# Side-chain swaps in a minibinder against a Caulobacter thioredoxin domain-containing protein

The target is a thioredoxin domain-containing protein from Caulobacter.

Target sequence: MSGIQINRRTVFGLAALAGAGSARAQTGQVGLGSPSLVFGFSGRAAAAGRFADRHGHEKQLADFRGRVVLLNLWSSWCGPCRIEMPSLDRLAAAFAGELAVLPVSFDGRGWPAVDDFWGNRFANLTPYLAKDNALTESYGALGLPFSVLIDRTGREVARLPRAAEWDRGAYRSLIAKTVLTQR

Starting minibinder: MKEEARIHIYPDTFNDPREYLRKLRERAKKRGIPLKIDSNGYAYLPESHKKEFKKIIREIMREQ

The two are predicted to dock like this:
Amino acid sequence: MSGIQINRRTVFGLAALAGAGSARAQTGQVGLGSPSLVFGFSGRAAAAGRFADRHGHEKQLADFRGRVVLLNLWSSWCGPCRIEMPSLDRLAAAFAGELAVLPVSFDGRGWPAVDDFWGNRFANLTPYLAKDNALTESYGALGLPFSVLIDRTGREVARLPRAAEWDRGAYRSLIAKTVLTQR
Amino acid sequence: MKEEARIHIYPDTFNDPREYLRKLRERAKKRGIPLKIDSNGYAYLPESHKKEFKKIIREIMREQ
């Protein structure tokens, strides 16, 4: 079987290598072993898909130009999505004012499904609900969670097609670097 | 002429991966899409059916 994600614990504090190293056998954490951030789409314009806040106010990624954006495609039924969400909340707190973390749900059941999970647990995040599949289609996402880091000018920096602890390690370092970039 | 697509279908996204795969096979069969799925979460199908197959995946995701 090829197409094995070259999975490492990329949160390991080592300078992030875009290499394909085989991590040995940590199958209980293989999905988190050393996932590589994907940089092959760097520079592409952010997708045009629409999503809405809880009040029905429609948004698109272009509305967030001027800030670094971490787009997080998720759903309440997705186990790994639920596990990483607290780290997204902590990341949002750490970079308040500089980073927009956008958790966009693809729950077909809508806000009731989101709210069953969300409650009042994430003080630093605003949840959004996707209006259709345009974002997952544009990014080619066929699983969740799927995250896209976007710079202040609306250009992709990196993608991550899996869960992460966003507030530490290489993931946090990438966010910090992107926030410090004047573009 | 007859090219094959290889697509990671992320079964671990779903709370019930077996039910997901069952739905996927059923809908592909109904549409006449020859589909093989390996144990590593990859689907193999003719390139000509690739877009339709991806739509099926997204439909199943929205129905959760």
């Amino acid at each position: 079987m090829s197409g094995i994600q070259i999975n490492r614990r990329t949160v390991f504090g080592l300078a992030a290598l875009a290499g394909a190293g085989s991590a040995r056998a940590q199958t209980g954490q293989v999905g988190l072993g050393s996932p590589s951030l994907v940089f092959g789409f760097s520079g592409r314009a952010a997708a045009a898909g629409r999503f809405a806040d809880r009040h029905g106010h429609e948004k698109q990624l272009a509305d967030f130009r001027g800030r670094v954006v971490l787009l997080n495609l998720w759903s309440s039924w997705c186990g790994p999505c639920r596990i990483e969400m607290p780290s997204l909340d902590r990341l949002a707190a750490a970079f308040a004012g500089e980073l927009a973390v956008l958790p966009v749900s693809f729950d077909g059941r809508g806000w009731p499904a989101v709210d069953d999970f969300w409650g009042n647990r994430f003080a630093n995040l605003t949840p959004y609900l996707a209006k259709d599949n345009a974002l997952t289609e544009s990014y080619g996402a066929l699983g969740l969670p799927f995250s896209v880091l976007i710079d202040r000018t609306g250009r992709e920096v990196a993608r991550l097609p899996r869960a992460a602890e966003w507030d530490r390690g290489a993931y946090r370092s990438l966010i910090a670097k992107t926030v410090l970039t004047q573009r | 002429m007859k090219e094959e697509a290889r697509i990671h279908i992320y079964p671990d996204t779903f709370n019930d991966p077996r039910e997901y795969l069952r739905k996927l096979r059923e809908r592909a069969k109904k549409r006449g899409i020859p589909l093989k799925i390996d144990s590593n979460g990859y689907a193999y199908l003719p390139e000509s059916h690739k877009k339709e197959f991806k739509k099926i995946i997204r439909e199943i995701m929205r129905e959760q």

Every structure and binding outcome here comes from prediction, and none from experiment.

## The Y10 loop and the third strand

The Y10->F mutant scores below the starting design, which serves as the reference. Like the tyrosine, F10 rests against target L142 and G143, but the binder shifts and its R62 picks up a contact with target D132. The swap removes only a hydroxyl, and since Y10 shows no hydrogen bond to the target, the contacts do not explain the loss.

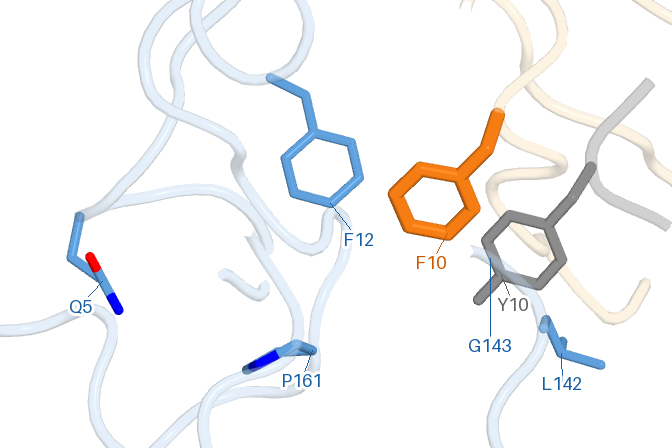
Y10->F near target L142, G143 and P161, with the old side chain in gray, the new one in orange and target residues in blue. The close-ups each come from a single predicted structure, whose polar contacts are dashed; only those that persist from model to model count as bonds in the text.

With Y42->F, predicted binding is essentially unchanged. This position in the binder's third strand makes no lasting contact with the target as either residue, so its hydroxyl appears dispensable. The reference stays as it is.

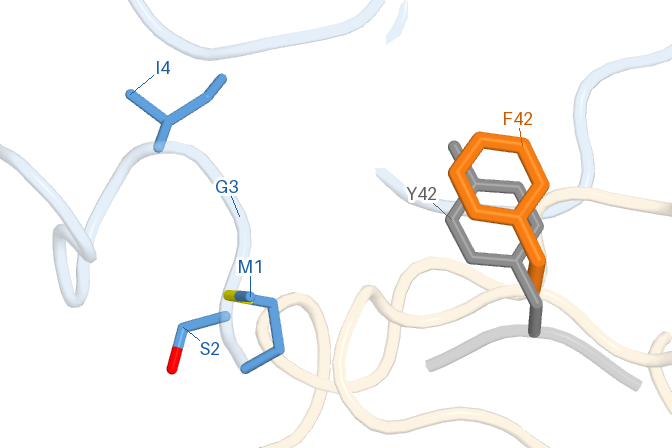
Y42->F with target M1, S2, G3 and I4.

The Y42->D mutant is more likely to bind, by the model, and becomes the reference. The aspartate has no stable target contact either, but the pose moves and binder Y10 now also meets target P161. The benefit of replacing the ring with a small, acidic side chain is therefore probably indirect, perhaps through how the binder sits.

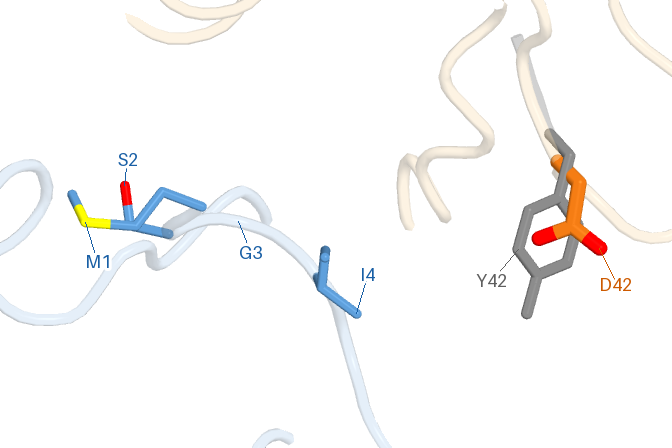
Y42->D with target M1, S2, G3 and I4.

## The second helix and the C-terminus

R58->E reduces predicted binding and is not kept. In the reference, this arginine in the binder's second helix lies against target N133 and E137 and hydrogen-bonds to the backbone of T136. Glutamate loses those interactions and puts a negative charge close to E137, while binder R62 leaves target N133 as the pose changes. Charge repulsion and the missing hydrogen-bond donor are the likely causes.

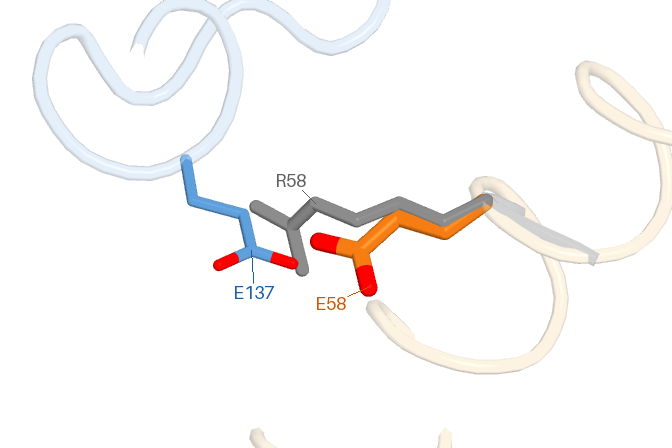
R58->E beside target E137, with the old binder laid onto the new pose.

The Q64->R mutant scores far below the reference. The binder's last residue leans on target W77 both before and after the swap, and in the shifted pose binder N15 even gains a hydrogen bond to the backbone of target G79. Arginine is longer than glutamine and positively charged, but nothing in these contacts accounts for so large a drop.

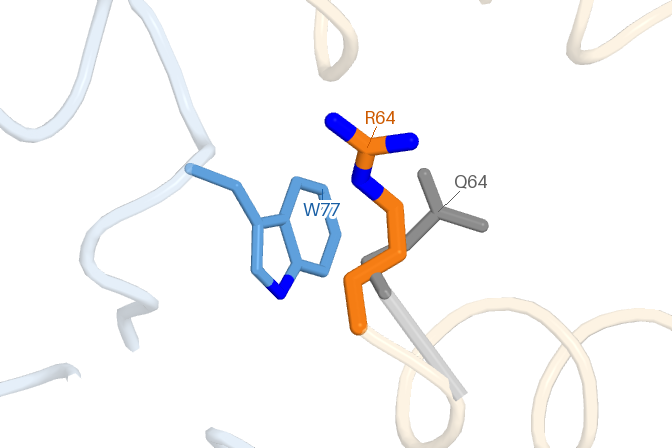
Q64->R beside target W77.

Predicted binding stays about level with E47->L, and the swap is set aside. Neither the acidic nor the hydrophobic side chain engages the target from this part of the second helix. The binder moves and its R62 loses contact with target N133, at no evident cost.

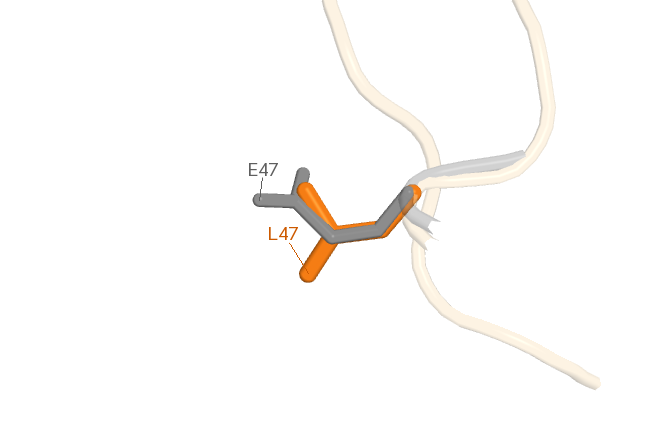
E47->L, with the old binder laid onto the new pose and no target residue close enough to draw.

K50->L also scores about the same as the reference, which is retained. The leucine, like the lysine before it, finds no consistent partner on the target. In the altered pose, binder I7 reaches target L142 while binder R62 leaves target N133, an exchange that brings no net predicted gain.

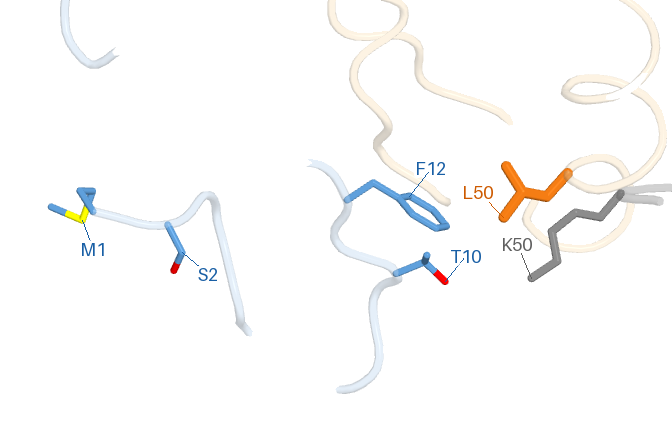
K50->L with target M1, S2, T10 and F12.

## The first strand, the helix end and the loop facing W77

The H8->D mutant is much less likely to bind, by the model. The histidine, in the binder's first strand, only grazes target Q5 and L142, and the aspartate just brushes L142. Larger changes occur elsewhere as the pose shifts: binder M61 comes off target L144, and binder R62 comes off target N133. A negative charge may be poorly tolerated beside the hydrophobic L142, or the histidine may help maintain the binder's shape.

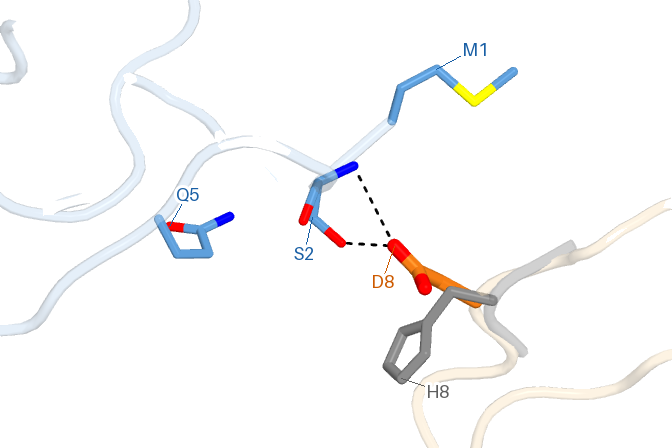
H8->D with target M1, S2 and Q5.

R62->W improves predicted binding and is carried forward. Near the end of the second helix, the arginine contacts only target N133. The tryptophan instead lies against target F106, G108 and D132, and its backbone hydrogen-bonds to the backbone of G108. The binder also resettles so that its M61 reaches target L142. A broad, rigid indole probably suits this site because it can cover both an aromatic side chain and the main chain left exposed at a glycine.

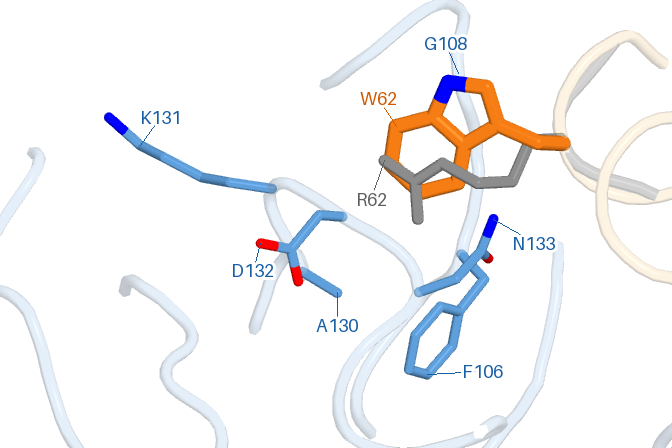
R62->W among target F106, G108, A130, K131, D132 and N133, with the old binder laid onto the new pose.

T13->F scores far below this new reference. The threonine, in the binder's loop, nestles against target W77, G143 and L144 and hydrogen-bonds to the L144 backbone. Phenylalanine loses that bond and makes only glancing contact with target W77, C78, P80, L144 and P161. Binder W62 gains target A130 in the shifted pose, but this does not compensate. The site appears to need a small, polar residue and to have little room for a ring.

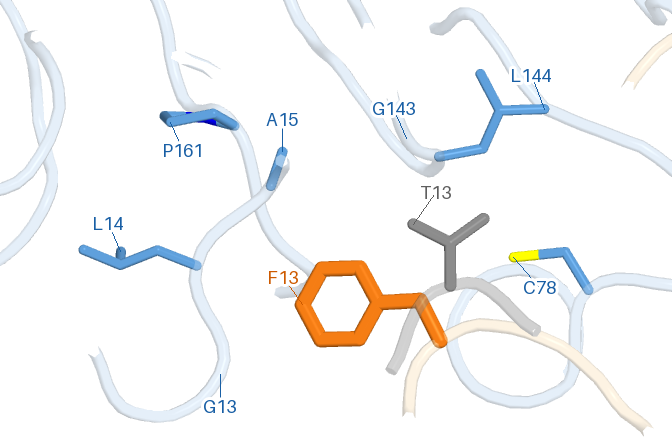
T13->F with target C78, G143, L144 and P161 among the residues drawn.

## The N-terminal segment, the loop and the start of the second helix

The double mutant K2->E/P11->L scores above the reference and replaces it. Binder position 2 has no steady contact with the target before or after. The loop proline touches target I6, whereas L11 holds no contact, and the pose shifts. Reversing a charge near the N-terminus or freeing the loop backbone from proline could each matter, but the contacts do not explain the gain, and neither swap is tested alone.

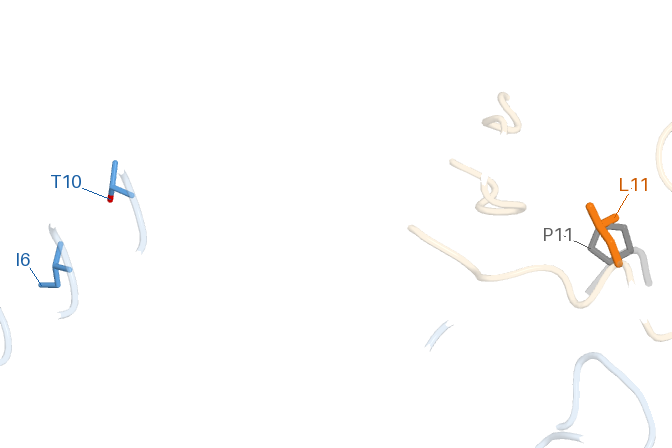
P11->L with target I6 and T10.

R6->V/N15->D leaves predicted binding much as it was and is not adopted. Position 6, in the binder's first strand, stays clear of the target with either side chain. In the loop, N15 hydrogen-bonds to the backbone of target W77, while D15 forms a salt bridge with target R82 in a shifted pose. One polar interaction may simply be standing in for another, although opposing effects of the two swaps cannot be excluded.

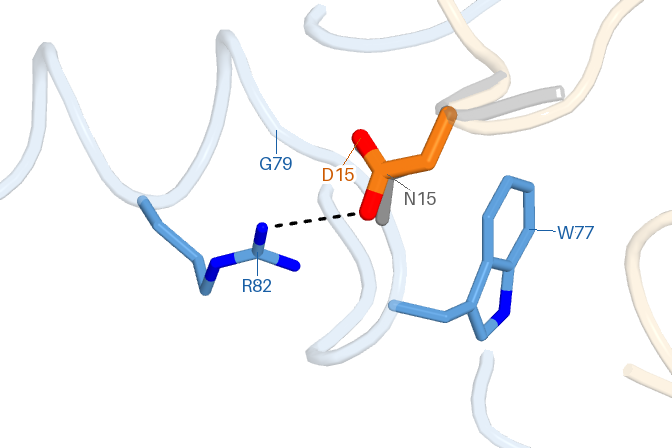
N15->D with target W77, G79 and R82.

With R6->W/F14->A, predicted binding is sharply reduced. The model no longer places the binder with confidence, so the new contacts cannot be read. In the reference, binder F14 packs against target W77 and R6 is outside the interface. Removing the phenyl ring is thus a plausible cause, though the bulky tryptophan at position 6 may contribute.

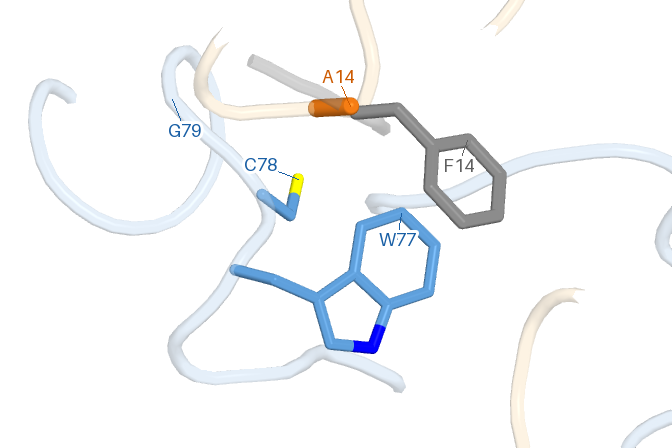
F14->A with target W77, C78 and G79.

The R6->V/F14->H mutant is less likely to bind, by the model. V6 again makes no lasting contact, and H14 still lies on target W77. However, the pose changes: binder T13 loses both its contact with W77 and its hydrogen bond to the target L144 backbone, and binder M61 leaves target G143. Because R6->V also occurs in a mutant with unchanged predicted binding, suspicion falls on the histidine. Its smaller, more polar ring may seat the loop less well than phenylalanine does.

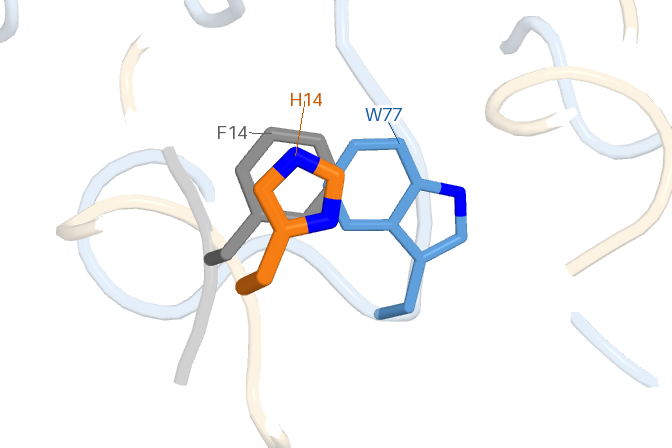
F14->H beside target W77.

K50->E makes no clear difference to predicted binding, and the reference stands. The pose shifts, but neither lysine nor glutamate holds a target contact. Positive, hydrophobic and negative side chains all fare similarly here, which suggests that this helix position matters little to the interface.

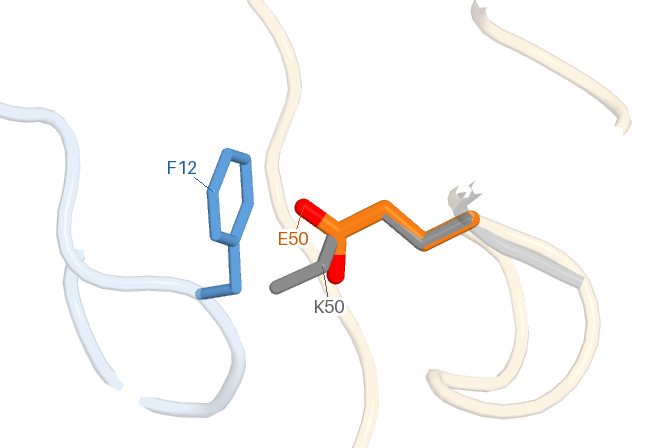
K50->E with target F12, with the old binder laid onto the new pose.

## What the target asks of a binder

The best design is the K2->E/P11->L/Y42->D/R62->W mutant. It scores far above the starting design, and its interface is predicted with confidence.

Final minibinder: MEEEARIHIYLDTFNDPREYLRKLRERAKKRGIPLKIDSNGDAYLPESHKKEFKKIIREIMWEQ

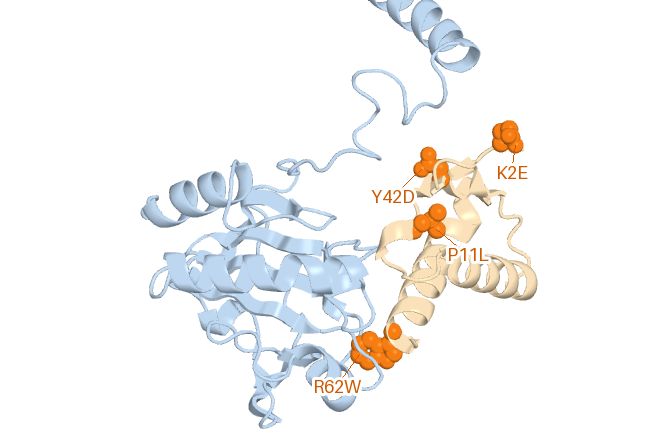
The final complex, with the target in pale blue, the binder in pale orange and the side chains that differ from the start as orange spheres.

The predictions favor a binder that covers target W77 and the L142 to L144 loop from both a loop and a helix. In the binder's loop, they favor tyrosine at position 10 against target L142, G143 and P161, and a small threonine at 13 that hydrogen-bonds to the L144 backbone. Phenylalanine at 14 appears best against W77, although that evidence comes from double mutants. Position 15 seems to accept either asparagine, bonding to the W77 backbone, or aspartate, pairing with target R82.

In the binder's second helix, K54 and I57 rest on target L142, and M61 spans target W77 and L142 to L144, though none of these three is varied. The model prefers arginine to glutamate at 58, where it lies along target N133, T136 and E137 and, in the final design, hydrogen-bonds to the A141 backbone. It favors tryptophan at 62, covering target F106, G108 and A130 to D132. Glutamine at 64 touches target W77, and its backbone hydrogen-bonds to target R109.

Away from direct contact, the predictions favor D42 and the E2/L11 pair, for reasons that remain unclear, and show no preference among the residues tried at 47 and 50. They weigh against an acidic residue at binder position 8 or facing target E137, a bulky ring at 13, phenylalanine at 10, arginine at 64 and, less certainly, a smaller or more polar side chain at 14.